A nanobody against PTS lactose/cellobiose transporter subunit IIA

A tyrosine on a helix, offering both an aromatic face and a hydroxyl group, marks this site on the PTS lactose/cellobiose transporter subunit IIA from Bacillota. All structures and outcomes here are computed rather than measured, with changes in binding reflecting how a structure prediction model rates each variant's interface.

Target sequence: MNEKDAEKAMELIYIAGNAKSIALQAIMLAEGGKIKEAREKYKESKEELHKAHEIQTGLLNREVNGETIEKTILLIHAQDHFMSASTVIELTERFIKIYENK

Starting nanobody: QVQLVESGGGLVQPGGSLRLSCVASGFIISEYDMVVLGWFRQAPGKEREGLSLIAVNRGGITSYSDSVKGRFTISRDNAKNTVYLQMNSLKPEDTAVYYCVAWLFPNRKKYKYWGQGTQVTVSS

Modelled complex:
Amino acid sequence: MNEKDAEKAMELIYIAGNAKSIALQAIMLAEGGKIKEAREKYKESKEELHKAHEIQTGLLNREVNGETIEKTILLIHAQDHFMSASTVIELTERFIKIYENK
Amino acid sequence: QVQLVESGGGLVQPGGSLRLSCVASGFIISEYDMVVLGWFRQAPGKEREGLSLIAVNRGGITSYSDSVKGRFTISRDNAKNTVYLQMNSLKPEDTAVYYCVAWLFPNRKKYKYWGQGTQVTVSS
Repeated sequence: MNEKDAEKAMELIYIAGNAKSIALQAIMLAEGGKIKEAREKYKESKEELHKAHEIQTGLLNREVNGETIEKTILLIHAQDHFMSASTVIELTERFIKIYENK
Repeated sequence: QVQLVESGGGLVQPGGSLRLSCVASGFIISEYDMVVLGWFRQAPGKEREGLSLIAVNRGGITSYSDSVKGRFTISRDNAKNTVYLQMNSLKPEDTAVYYCVAWLFPNRKKYKYWGQGTQVTVSS
């Protein structure tokens, strides 16, 4: 397991986790009727997810350019965290809209 | 200060077992968003390689390199700030200095810490 690749996987887990947490906070704000604040948090969550996506894209570009990247469970788990965050963020705007119409 | 102290190394015959311990001190896990502990090793003349990692405050996610999967098991005791590496079915190729390592997120000046290492020798 290469140390730098392990660090990138850890960074991806951390940033994706932050993005998901921010999106969940946006939903909680909408539940409380704070729709404007919820939409601001939603934008923040997308910005954080973009940082995670840049890491993921960097790993993909290395593999496409012929580098062999060890597909450890850590790296696979990092992709799961990214996809989990992406899914929650995709749904966050819909939850905000639901509470906005109440 | 953050300190990592390994123990449990030594001489063992091929096919034998050892359990390494790493006591971490100088930080409080709950003050960090993510703490990763783990084990690397370095054989003479080779690059340091990662063996196993565990994210101790993010659901206990574990990872293993292919070279040790099925033979080595990482575990932890959060109450003791200790991580373990159970090494079974040891081979001469496992002879190395074994290091405990920590990553702390978010970092400030220093985010990665290494122990001093413990020697493991697998020989007849």

Numbering is sequential along each chain and follows no antibody scheme. At the start, the binder's CDR1 and CDR3 gather around that tyrosine, Tyr14, and the nearby target Met10. CDR3 also meets target Glu3 and Glu7, while CDR2 reaches target Leu74 and His77. Each candidate makes one substitution in the parent, the best design so far.

1. Tyr111His replaces a CDR3 tyrosine that only grazes target Glu7. Predicted binding is improved, and the candidate becomes the parent. His111 has no lasting contact with the target, so the contacts do not explain the gain.

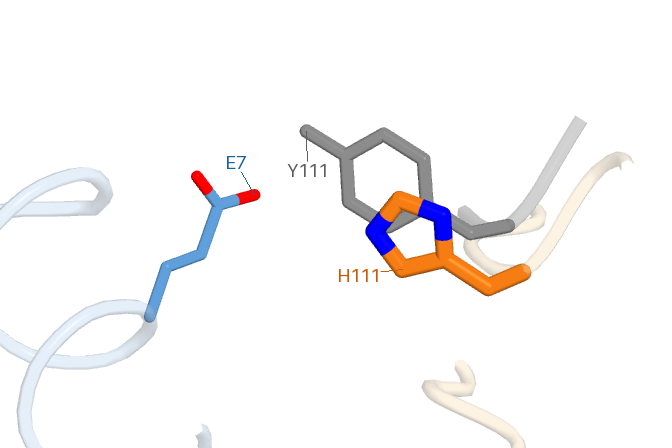
Tyr111His is shown with the old side chain in gray, the new one in orange and target Glu7 in blue. Each close-up shows one of several predicted models, with close polar atoms joined by dashes; the text goes by what most predictions agree on, which may be fewer bonds.

2. Ile61Tyr puts an aromatic ring where a CDR2 isoleucine rests against target His77. The candidate ranks worse and is set aside. The tyrosine touches more of the target, spanning Ile13, Leu74 and His77, but its bulk or polar hydroxyl may suit this surface less well.

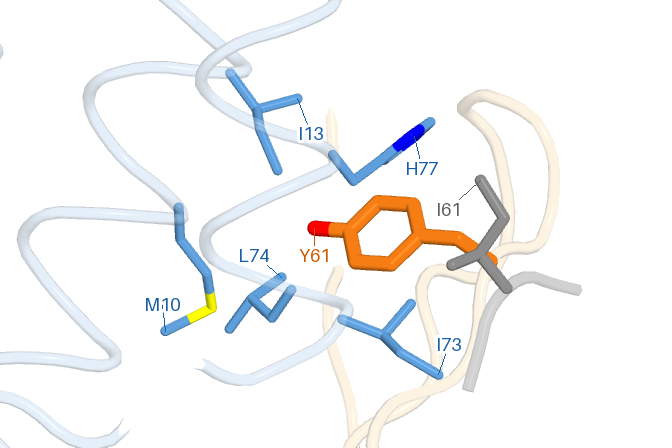
Ile61Tyr is shown with target Ile13, Leu74, His77 and their neighbors.

3. Trp103Ile changes a CDR3 tryptophan that lies against target Glu7 and Met10 and hydrogen-bonds to the glutamate. Predicted binding is reduced, so Trp103 stays. The model cannot place this variant reliably. Isoleucine is hydrophobic but lacks the indole's broad face and NH donor, either of which may matter.

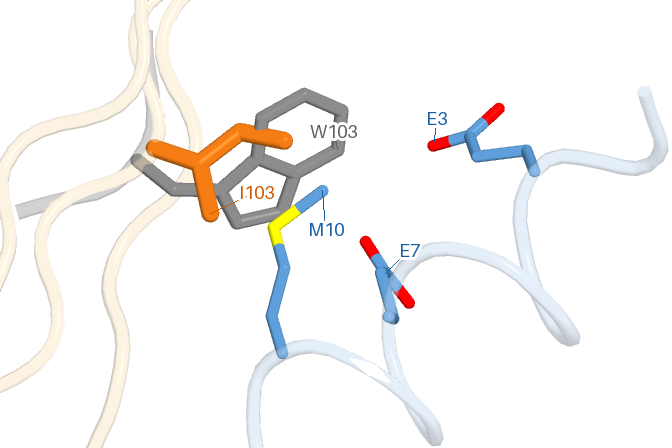
Trp103Ile is laid onto the parent's pose beside target Glu3, Glu7 and Met10.

4. Asp33Gly removes a CDR1 side chain that leans on target Tyr14. Predicted binding is essentially unchanged, and the parent is kept. Glycine only brushes the tyrosine, which suggests that the aspartate's packing contributes little.

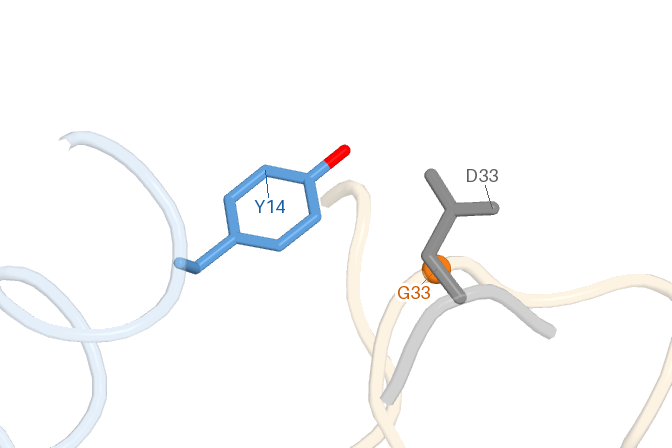
Asp33Gly is shown beside target Tyr14.

5. Ile61Leu moves the branch point of the side chain lying on target His77. The candidate ranks about level with the parent, which keeps Ile61. Leucine makes the same contact, so an aliphatic group of this size seems to serve in either shape.

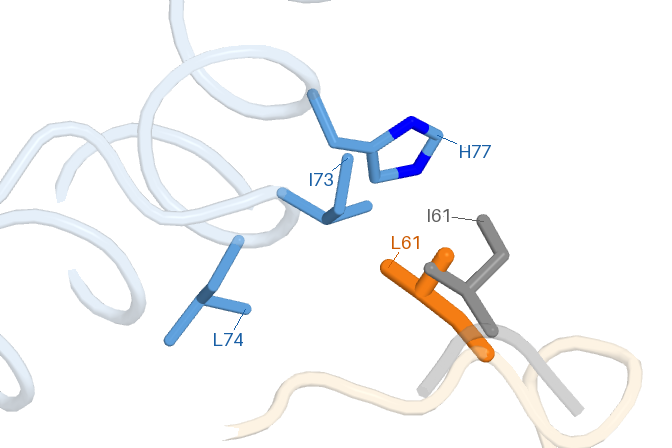
Ile61Leu is shown with target Ile73, Leu74 and His77.

6. Trp103Tyr puts a phenol in place of the indole that meets target Glu7 and Met10. The candidate is far inferior by the score and is dropped. Its placement on the target is uncertain. Tyrosine is aromatic and can donate a hydrogen bond, so the size and geometry of tryptophan probably count as well.

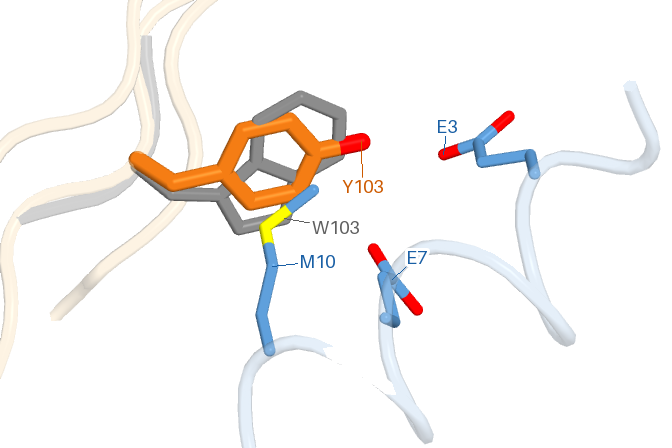
Trp103Tyr is laid onto the parent's pose beside target Glu3, Glu7 and Met10.

7. Pro106Lys exchanges a CDR3 proline in slight contact with target Tyr14. Predicted binding is greatly improved, and Lys106 is carried forward. The lysine also just skims Tyr14, but binder Arg108 gains a backbone hydrogen bond to that tyrosine and a salt bridge with target Glu44. Releasing proline's backbone constraint may let the loop settle more favorably.

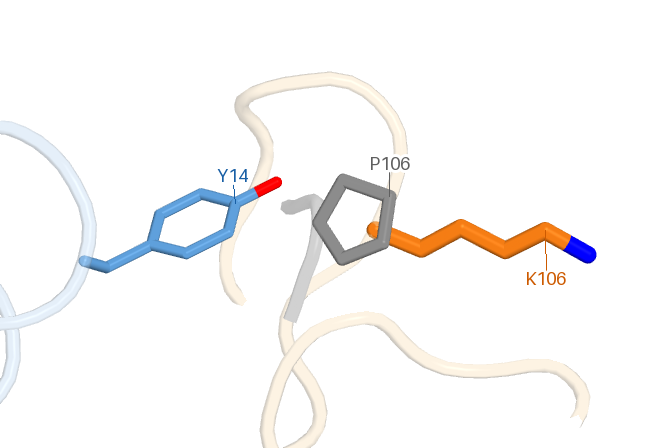
Pro106Lys is shown beside target Tyr14.

8. Arg58Thr shortens a CDR2 residue that lightly touches target Ile13, Tyr14 and His81. The ranking is about the same, and the parent stands. Threonine grazes target His77, and binder Asn107 loses its backbone hydrogen bond to Tyr14. The arginine's loose contacts appear dispensable.

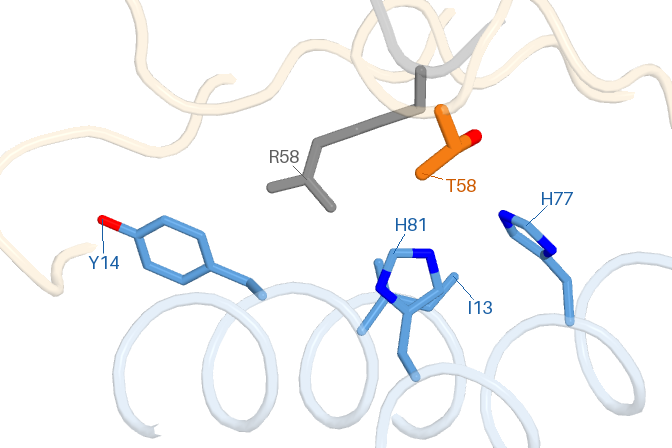
Arg58Thr is shown with target Ile13, Tyr14, His77 and His81.

9. Trp103Arg brings a positive charge to the position that covers target Glu7 and Met10. The candidate ranks far worse and is not kept. No dependable pose emerges. Arginine could in principle pair with the glutamate, but a flexible, charged chain probably cannot replace a rigid ring against methionine.

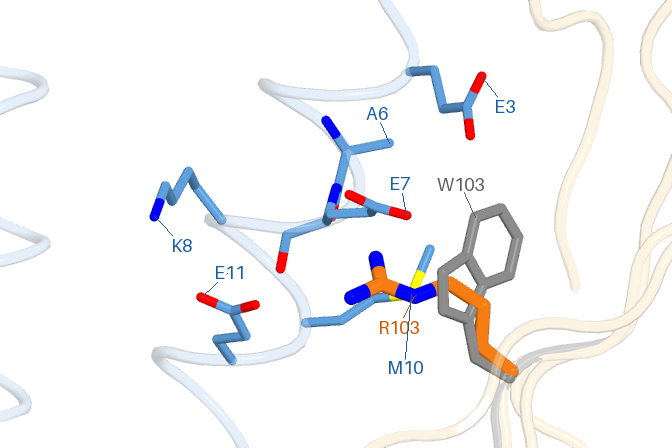
Trp103Arg is laid onto the parent's pose among target residues including Glu3, Glu7, Met10 and Glu11.

10. Phe105Leu replaces a CDR3 ring that sits against target Met10, Glu11 and Tyr14. Predicted binding is sharply reduced, and Phe105 remains. The model finds no convincing arrangement for the complex. Leucine may lack the flat surface needed to span the methionine and the tyrosine.

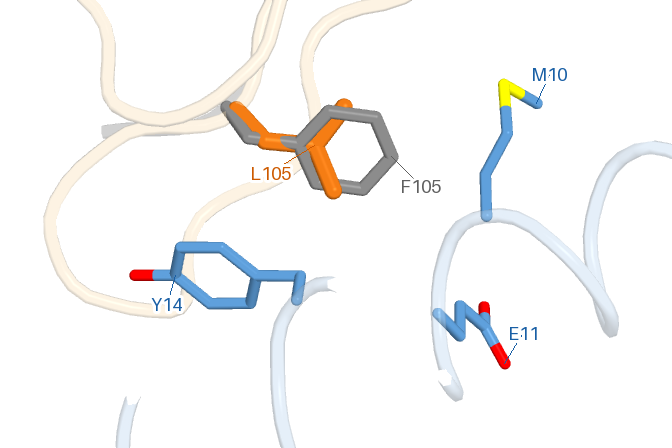
Phe105Leu is shown with target Met10, Glu11 and Tyr14.

11. Arg58Gly deletes the side chain that brushes target Ile13, Tyr14 and His81. This candidate is inferior by the score and is discarded. Glycine makes no steady contact, and the binder loses both the Asn107 bond to target Tyr14 and the Arg108 salt bridge to target Glu44. Since threonine is tolerated here, the cost may come from glycine's flexibility unsettling the neighboring loop.

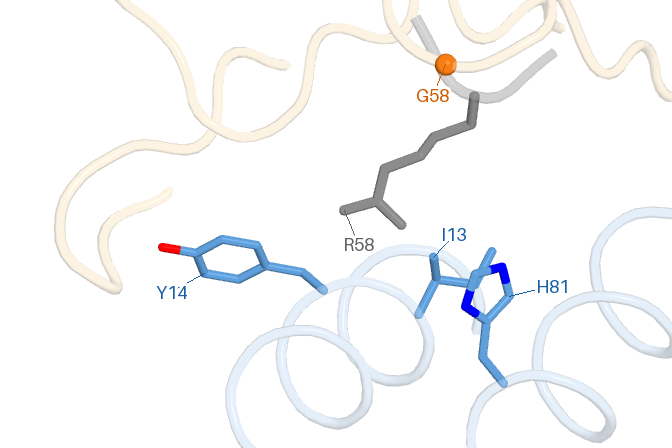
Arg58Gly is shown with target Ile13, Tyr14 and His81.

12. Phe105Met sets a flexible thioether in place of the ring on target Met10, Glu11 and Tyr14. It ranks far worse, leaving the parent in place. The pose is again unreliable. Together with leucine, this suggests that hydrophobicity alone is insufficient here.

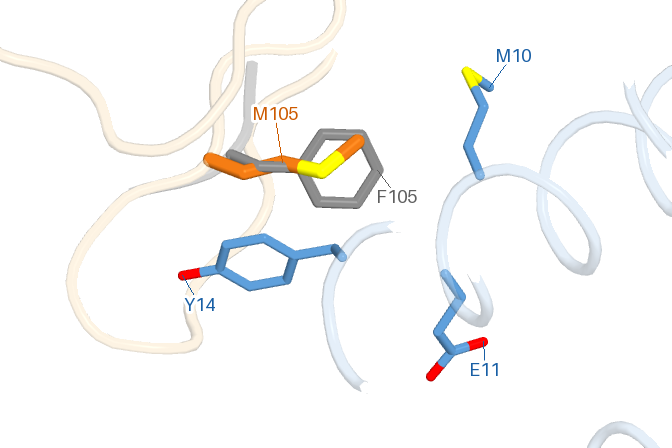
Phe105Met is shown with target Met10, Glu11 and Tyr14.

13. Asn107Gly alters a CDR3 residue that makes a backbone hydrogen bond to target Tyr14. Predicted binding is greatly reduced, so Asn107 is retained. Glycine keeps that bond, but binder Arg108 loses its links to target Tyr14 and Glu44. The asparagine probably helps hold the loop in a shape that presents its neighbor.

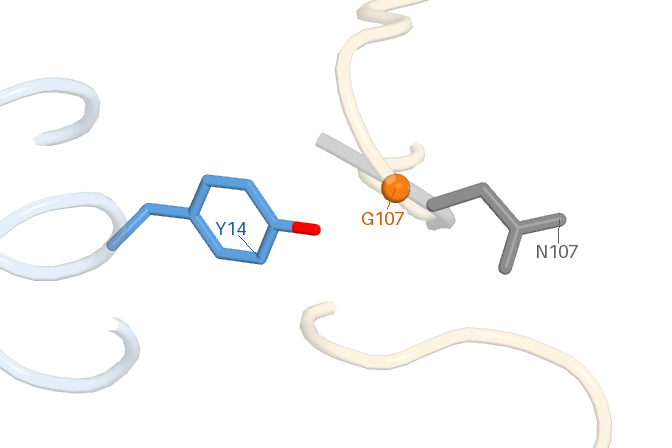
Asn107Gly is shown beside target Tyr14.

14. Arg58Glu reverses the charge of the residue that loosely meets target Ile13, Tyr14 and His81. The candidate is superior by the score and becomes the parent. Glu58 lies against target Ile13 and His77 and hydrogen-bonds to His77 and His81. A carboxylate can accept hydrogen bonds from histidine NH groups, which likely explains its advantage over arginine, threonine and glycine.

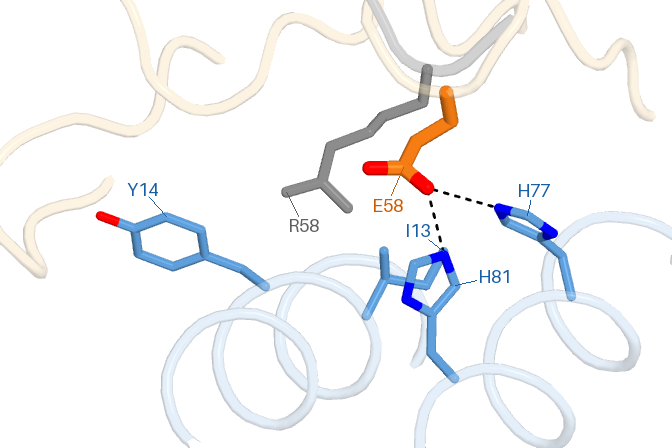
Arg58Glu is shown with target Ile13, Tyr14, His77 and His81.

15. Phe105Ile places a branched aliphatic chain where the ring now contacts target Met10 and Tyr14. Predicted binding is much reduced, and the substitution is dropped. Isoleucine keeps only the Tyr14 contact. Binder Lys110 comes to rest on target Glu7, but binder Met34 parts from Tyr14 and binder Leu53 from Met10. The ring may therefore support the packing around it.

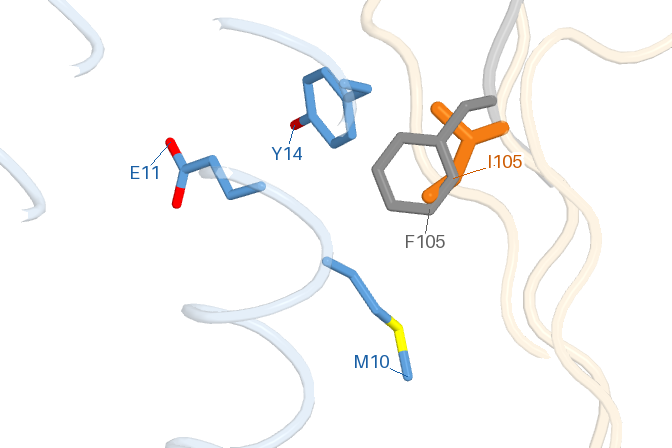
Phe105Ile is shown with target Met10, Glu11 and Tyr14.

16. Ile61Glu introduces a charge where isoleucine now rests on target Ile73 and His77. The candidate ranks far worse, and the parent stands. Glu61 touches His77 but loses Ile73, while binder Glu58 gives up its packing on target Ile13 and its hydrogen bond to His77. Binder Leu53 also leaves target Met10, though binder Phe105 gains target Glu11. A second carboxylate probably suits this partly nonpolar patch poorly and may repel Glu58.

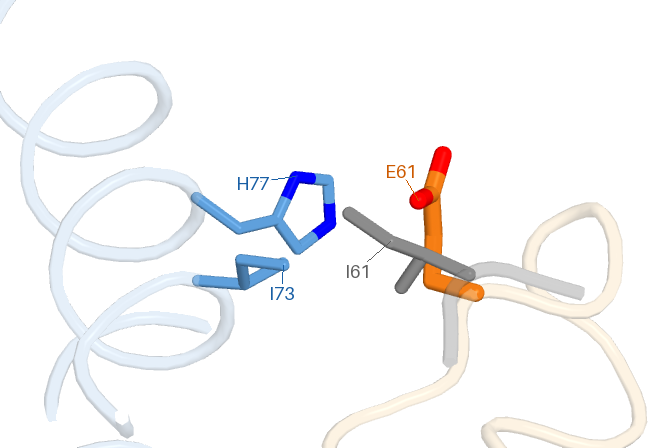
Ile61Glu is shown with target Ile73 and His77.

The best design overall is candidate 14, which combines Tyr111His, Pro106Lys and Arg58Glu. It ranks far better than the start, and its interface is predicted with confidence.

Final nanobody: QVQLVESGGGLVQPGGSLRLSCVASGFIISEYDMVVLGWFRQAPGKEREGLSLIAVNEGGITSYSDSVKGRFTISRDNAKNTVYLQMNSLKPEDTAVYYCVAWLFKNRKKHKYWGQGTQVTVSS

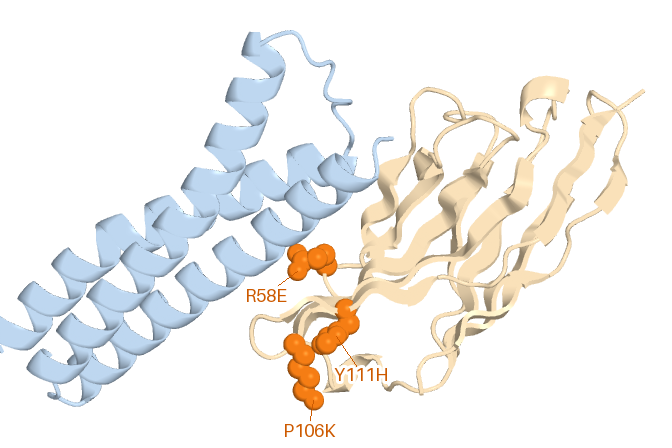
The final complex is shown with the target in pale blue, the binder in pale orange and the side chains that differ from the start as orange spheres.

The predictions favor a binder with an aromatic center: Trp103 against target Glu7 and Met10, and Phe105 across target Met10 and Tyr14. Near target His77 and His81, they favor glutamate at binder position 58 and a medium-sized aliphatic residue, isoleucine or leucine, at 61. In CDR3 they prefer lysine to proline at 106 and asparagine to glycine at 107, apparently for loop shape, and histidine to tyrosine at 111, for reasons the contacts leave open.

Basic binder residues meet the target's glutamates in the final model, although no substitution tests them. Arg48 pairs with Glu3, Lys112 with Glu3 and Glu7, Lys110 with Glu7 and Glu11, and Arg108 now with Glu48. By these predictions, the things to avoid are smaller or nonaromatic replacements at 103 and 105, tyrosine or glutamate at 61, and glycine at 58 or 107.